Q: The target is a DUF721 domain-containing protein from Aureispira, with this sequence: MGFDIERENKKLRYRRTNDAPVGSVILRMLKAYGIEDKYFEARAKQLWHETMGPTISGYTQNIYVKNRKLYITISSASLRQEISYSKEKIRTFINEGIGQDFIKAVMIW

The starting design is a 63-residue minibinder: QESEERKRRALIYFIKKFLREEIARLRAGEGEGDSKEEREILIAELEQMIRAFDEILKSMESQ

Predicted starting complex, target first:
Amino acid sequence: MGFDIERENKKLRYRRTNDAPVGSVILRMLKAYGIEDKYFEARAKQLWHETMGPTISGYTQNIYVKNRKLYITISSASLRQEISYSKEKIRTFINEGIGQDFIKAVMIW
Amino acid sequence: QESEERKRRALIYFIKKFLREEIARLRAGEGEGDSKEEREILIAELEQMIRAFDEILKSMESQ
Repeated sequence: MGFDIERENKKLRYRRTNDAPVGSVILRMLKAYGIEDKYFEARAKQLWHETMGPTISGYTQNIYVKNRKLYITISSASLRQEISYSKEKIRTFINEGIGQDFIKAVMIW
Repeated sequence: QESEERKRRALIYFIKKFLREEIARLRAGEGEGDSKEEREILIAELEQMIRAFDEILKSMESQ
């Protein structure tokens, strides 16, 4: 019992990006308790602000998740228009960061 | 329902405890083949998860 392949795989899961930073057991628990949307909303907010930089973050009024859609409100009309051309890139980037193909669409307002 | 919200909070506290214990193991655990840099990256991810759960807990109290 000194070396357990399944145990090593669990450790690697926490280091790999194949799964969400949250292990598969944790994700199933979040879904069963009805807090999965809230969790992924919080993670998407973190990723957006960490990656988009202070200028875009400063123009971001609100971020929320509803029915697996990510809604982002942008106060600058020109920035909103520019970002709207990249909705699919944003969706992919956020899903990769949370480790789950959870977000189905990005809505920019 | 109030009992469902208590279950959700209890679950979140349990997950946070598990994540904090994992962070402690990573900070102390050596020789698993991970570099110090790899362990620090994983710790940062676990800390981000804990912050996300704290946001959820806060939203539950500000109905």

Where do they meet?

A: The binder's two helices lie against a mostly helical site. Helix 1 covers the target's I26, M29, Y33 and I35, while helix 2 meets its L30, K38, Y39, A42, R43 and Q46. All structures and binding effects here are computational predictions, not measurements.

Q: Does S59E make this a better binder?

A: Yes, it is predicted to. Serine 59 on helix 2 only grazes the target's K38. The longer, negative glutamate forms salt bridges with K38 and K45 in a shifted pose, which probably outweighs having the target's E41 nearby. This variant becomes the parent, the design that further substitutions build on.

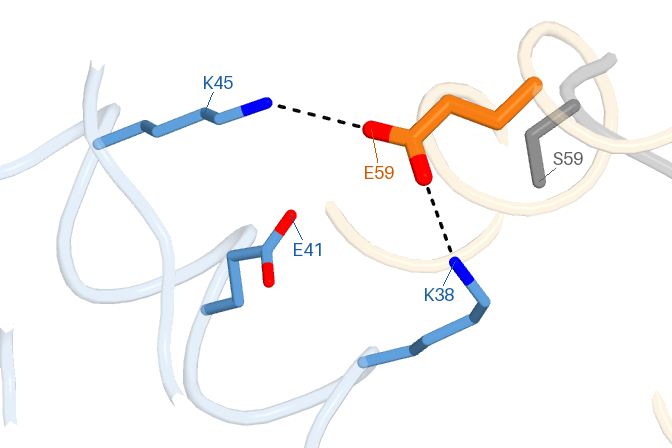
S59E near target K38, E41 and K45, with the old side chain gray, the new one orange and target residues blue. Dashes in these pictures mark polar contacts in a single prediction; a bond that most other predictions lack is treated as absent in the text.

Q: Is the I15N, D34R, E55V variant stronger or weaker than the parent?

A: Far weaker in the prediction, with no reliable pose. In the parent, I15 rests on target I26 and E55 on target A42, while loop residue D34 has no steady partner. A polar asparagine on the hydrophobic patch is a plausible cause, though it isn't tested alone.

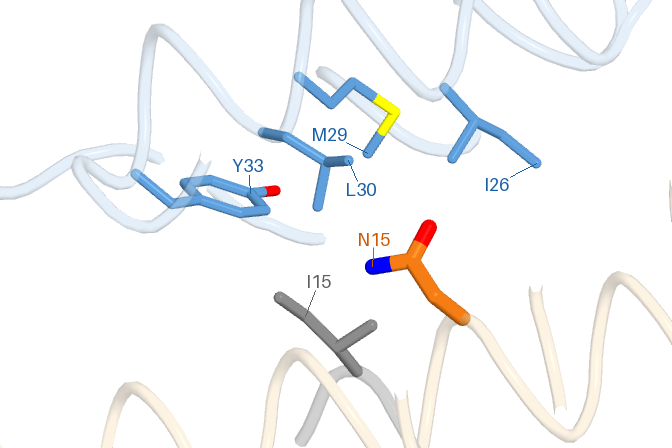
I15N beside target I26, M29, L30 and Y33.

Q: Does binding get worse or better with R8Q and E55M?

A: Better, most likely, and both are carried forward. On helix 1, glutamine keeps arginine's hydrogen bond to the target's Y33 backbone and its contact with I35. On helix 2, methionine extends from target A42 to K45 and Q46. Binder L11 also gains target L30, although E59 loses its bridge to K38. The broader packing may explain the gain, but neither substitution can be credited alone.

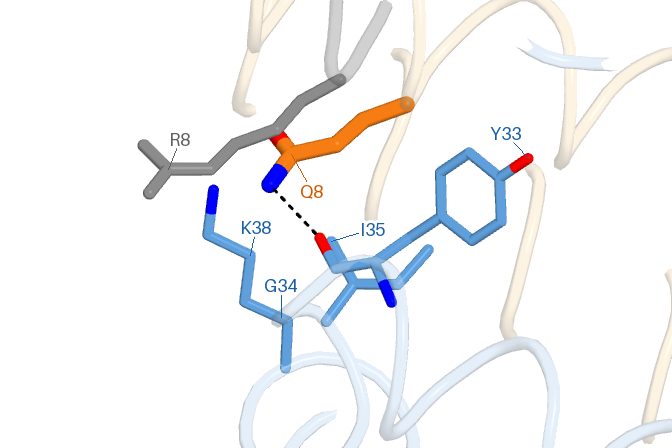
R8Q beside target Y33, G34, I35 and K38.

Q: How do I12E and R25Q look for binding?

A: Very poor; predicted binding collapses, and no dependable pose emerges. Both sit on helix 1. Removing R25 should ease repulsion from target R16, so suspicion falls on I12E, which puts a charge where isoleucine covers the target's nonpolar I35.

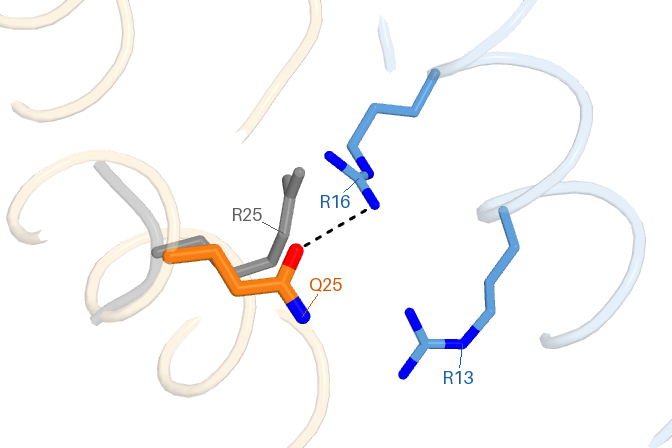
R25Q near target R13 and R16.

Q: Do F18L, E59D and M60A make a better binder?

A: No, a worse one, as modelled. The pose moves, and leucine loses the hold F18 has on target L12 and V22. Aspartate remains near the like-charged target E41, and alanine gives up a faint touch on target K38. All three side chains shrink, so lost reach may be the trouble.

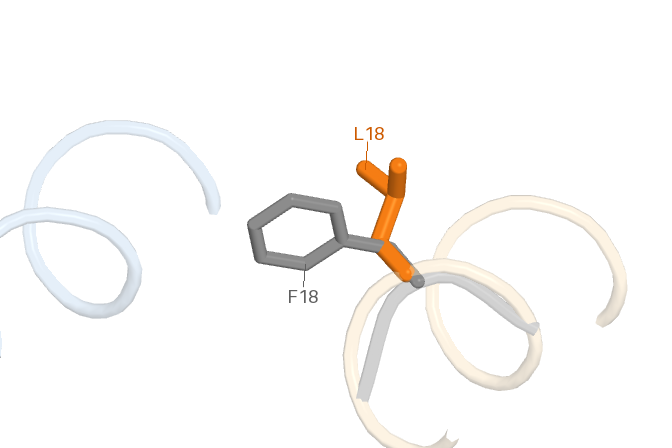
F18L, with the old binder laid onto the new pose.

Q: Which describes the E21F, R25K, E45W variant: stronger or weaker?

A: Weaker, by prediction. Tryptophan packs against target R43 and I98, where E45 only brushes R43, and K25 avoids the like-charge pairing with target R16. But F21 forfeits a salt bridge to target R13, the binder shifts, and L11 leaves target L30. The gains apparently don't cover the losses.

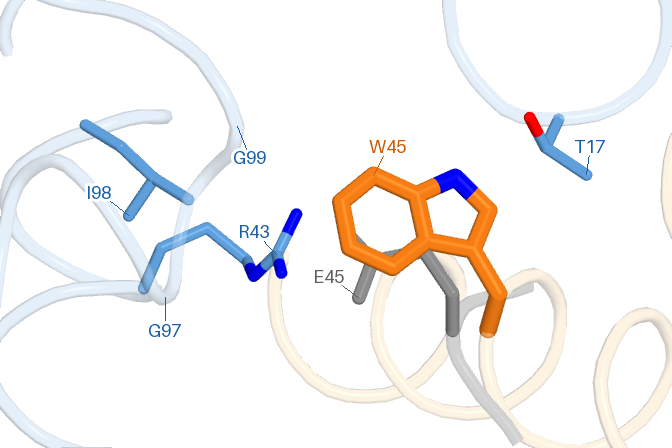
E45W among target T17, R43 and I98.

Q: Is binding worse or better with E45D and F53W?

A: Much worse, most likely; the binder cannot be placed with confidence. E45 has little contact to lose, but F53 on helix 2 sits against target L30 and Y39, where tryptophan may be too bulky.

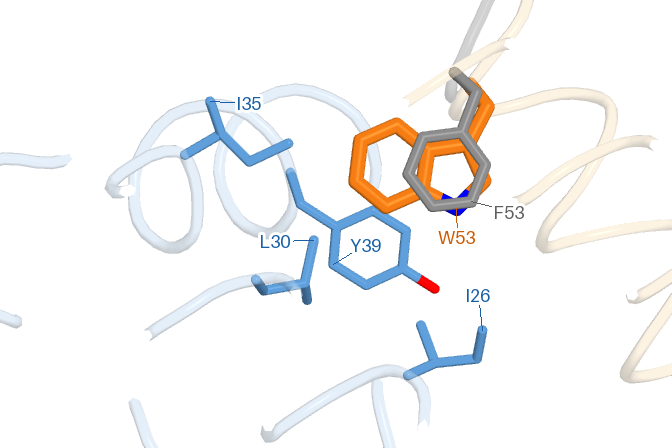
F53W among target I26, L30, I35 and Y39.

Q: How does the F14A, R51Q, M55F variant look?

A: Poor; computed binding deteriorates and the pose changes. Alanine removes a helix 1 ring that touches target M29 and several N-terminal residues, including F3 and I5. F55 keeps target A42 but loses K45 and Q46. A new hydrogen bond from Q51 to target Q46 seems too little compensation.

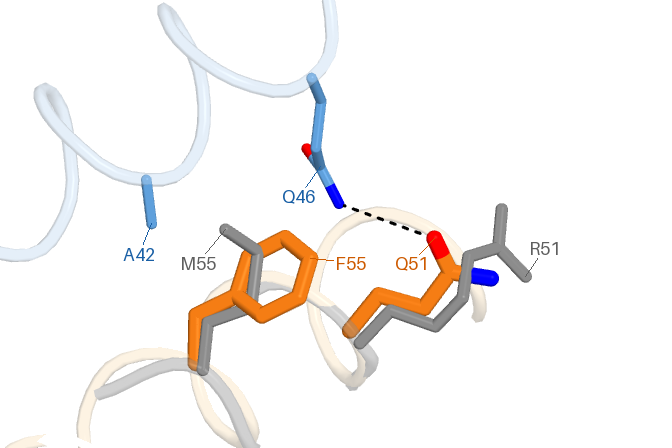
M55F and R51Q near target A42 and Q46, with the old binder laid onto the new pose.

Q: Do K7L, L11V and F53L improve the binder?

A: Yes, they are predicted to, and this variant becomes the parent. Leucine 7 keeps lysine's contact with target Y33, without the charge. Valine 11 also keeps Y33, trading target F3, M29 and L30 for I35. L53 only skims target L30 and Y39, and Q48 loses a hydrogen bond to target Q46. Yet helix 1 gains elsewhere: Q8 bonds to the target's G34 backbone, I15 reaches L30 and F18 reaches I26. Smaller side chains may let that helix settle better.

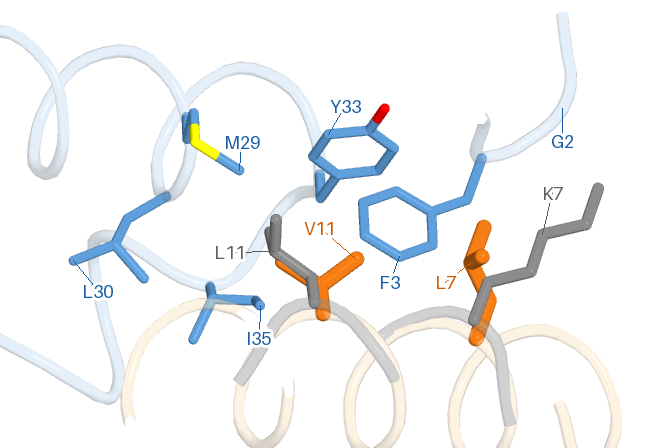
L11V and K7L near target F3, M29, L30, Y33 and I35.

Q: Is the A10L, L19S, M49K variant stronger or weaker than this parent?

A: Far weaker, as computed. Position 10 has no steady contact either way, and 19 only light ones. M49 on helix 2, however, lies against target G23, I26 and Y39. Lysine keeps only Y39 and brings a positive charge near target R43, probably the main cost.

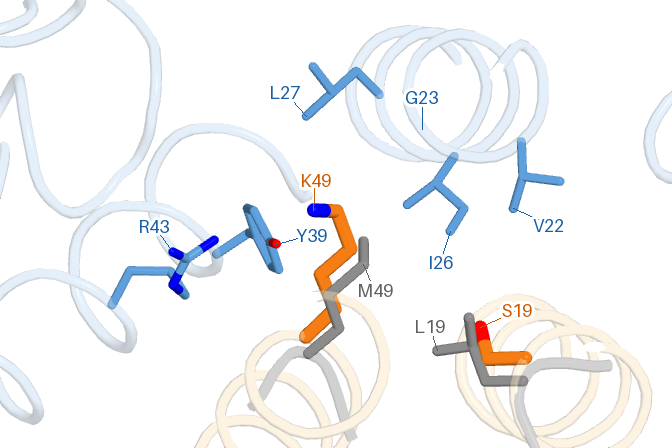
M49K and L19S near target V22, G23, I26, Y39 and R43.

Q: Does binding get worse or better with Q8E, V11I and I56K?

A: Much worse, most likely, and no trustworthy pose remains to show why. Glutamate's side chain cannot donate hydrogen bonds to the target backbone as glutamine's can, and lysine puts a positive charge where I56 meets target K38 and Y39. Isoleucine may also crowd valine's spot by target Y33 and I35.

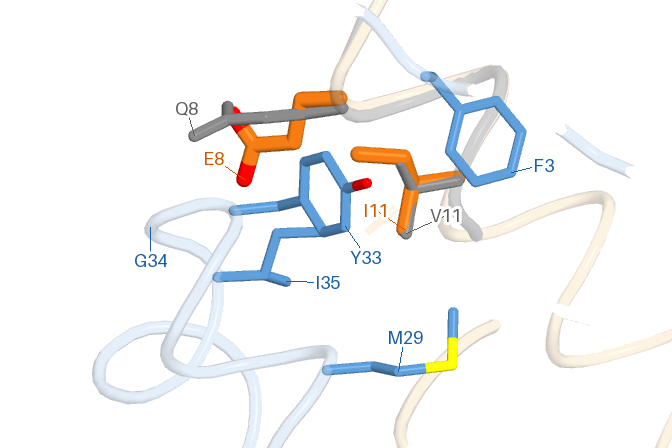
Q8E and V11I near target Y33, G34 and I35, with the variant laid onto the parent's pose.

Q: How do E4R and K58E look?

A: Unremarkable, with predicted binding about unchanged. Neither position holds the target before or after its charge reversal. A salt bridge appears between binder E22 and target R15 without evident benefit, so the parent stays.

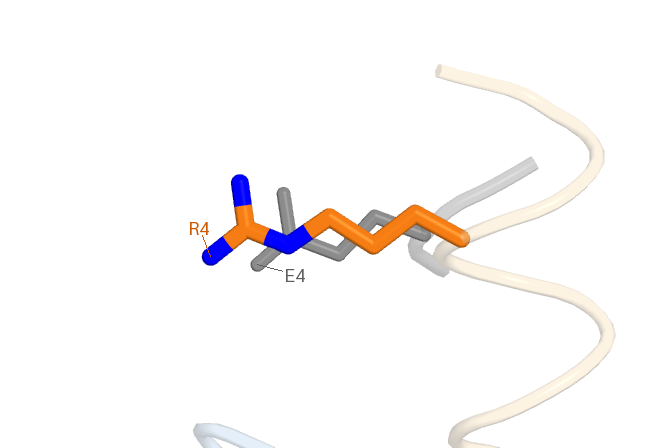
E4R, with no target residue close enough to draw.

Q: Do I12A, L53M and E59N make a better binder?

A: No, a worse one is predicted. Methionine packs more fully on target Y39, but positions 12 and 11 both lose target I35, and neutral asparagine drops the salt bridge to target K45. Those losses seem to dominate, even with binder E45 now bridging to R43.

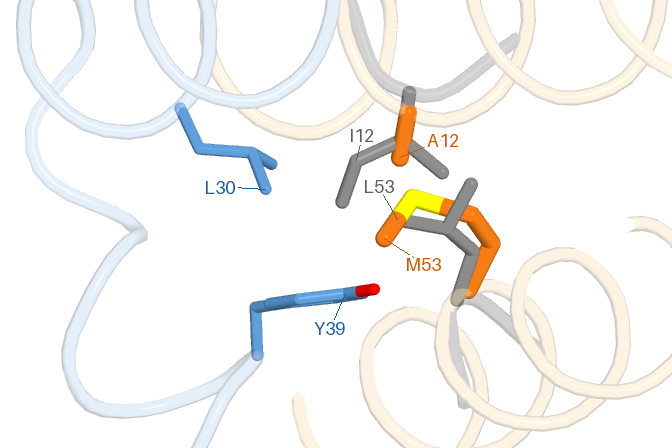
L53M and I12A with target L30 and Y39, the old binder laid onto the new pose.

Q: Is the Q8L, F18R, E22W variant a stronger binder or a weaker one?

A: A far weaker one, as modelled. Leucine keeps target I35 but cannot hydrogen-bond to the Y33 and G34 backbone. Arginine loses F18's packing on target V22 and I26, though tryptophan picks up V22. The binder shifts and L7 leaves Y33, suggesting that helix 1 has lost its anchors.

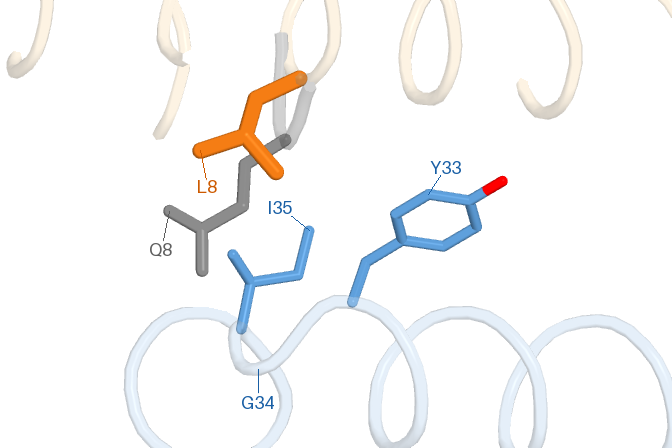
Q8L beside target Y33, G34 and I35.

Q: Is binding worse or better with L19F, E22D and E32W?

A: Worse, most likely. F19 packs against target I26, D22 loses a slight touch on target V22, and loop residue 32 swaps repulsion from target D19 for contact with Y14. That sounds mostly helpful, but the pose moves, separating binder Q8, I15 and M49 from target G34, M29 and I26, respectively. The new rings may displace more useful contacts.

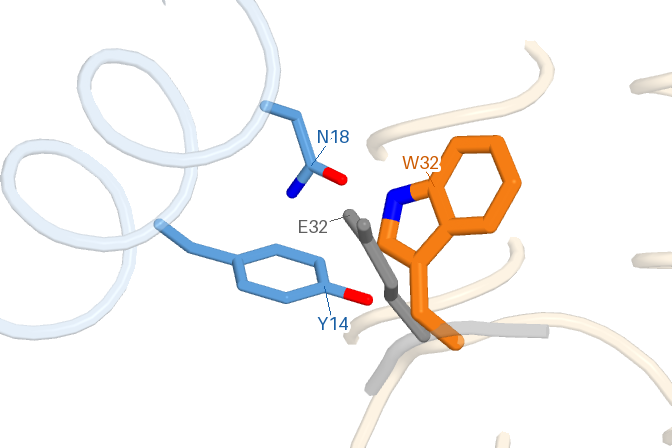
E32W near target Y14 and N18, with the old binder laid onto the new pose.

Q: How do Q8I, V11M and F14Y look?

A: Very poor; expected binding falls sharply. In a shifted pose, isoleucine lacks Q8's hydrogen bonds, methionine keeps target Y33 but not I35, and tyrosine loses target M29. Binder L7 also leaves Y33. This again suggests that position 8 needs a hydrogen-bond donor, though no variant isolates it.

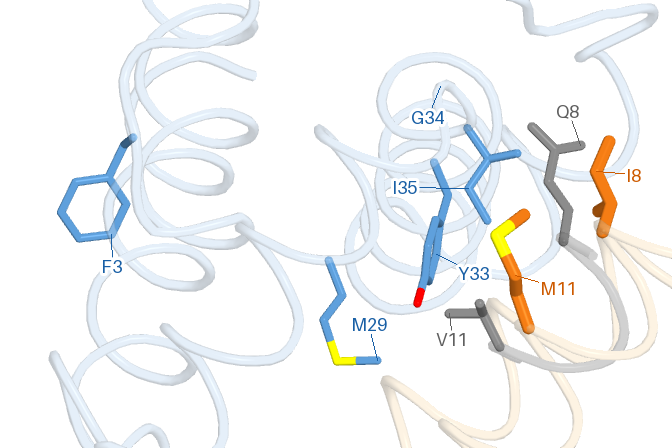
Q8I and V11M near target M29, Y33, G34 and I35.

Q: Which design comes out best overall?

A: The one carrying K7L, R8Q, L11V, F53L, E55M and S59E. It has a confidently modelled interface and is predicted to bind far better than the start: QESEERLQRAVIYFIKKFLREEIARLRAGEGEGDSKEEREILIAELEQMIRALDMILKEMESQ

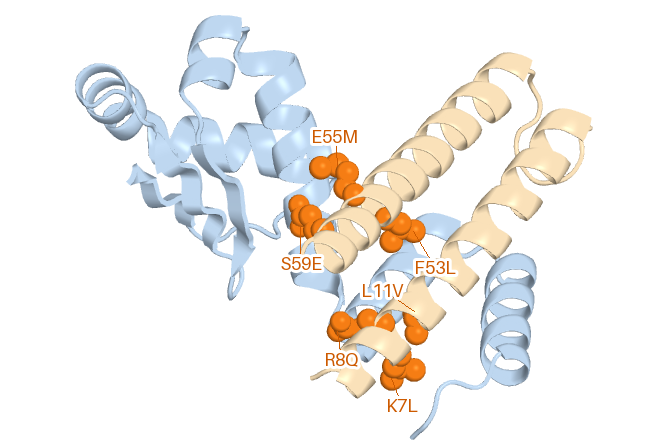
The final complex, with the target pale blue, the binder pale orange and side chains that differ from the start as orange spheres.

Q: What does this target want from a binder?

A: Most substitutions come in groups, so individual roles are inferred. On helix 1, the predictions favor glutamine at 8, bonding to the target's Y33 and G34 backbone. Around it, a nonpolar face of L7, V11, I12, F14, I15 and F18 covers the target from V22 to I35.

On helix 2, they favor nonpolar M49, A52 and I56 around target Y39, a modest leucine at 53, and a flexible methionine at 55 spanning target A42, K45 and Q46. Position 59 does best with glutamate, which can reach target K45.

They disfavor charged or polar residues at 12, 15, 18, 49 and 56, trimming the rings at 14 and 18, tryptophan at 53, and new aromatic contacts that come at the expense of the central ones.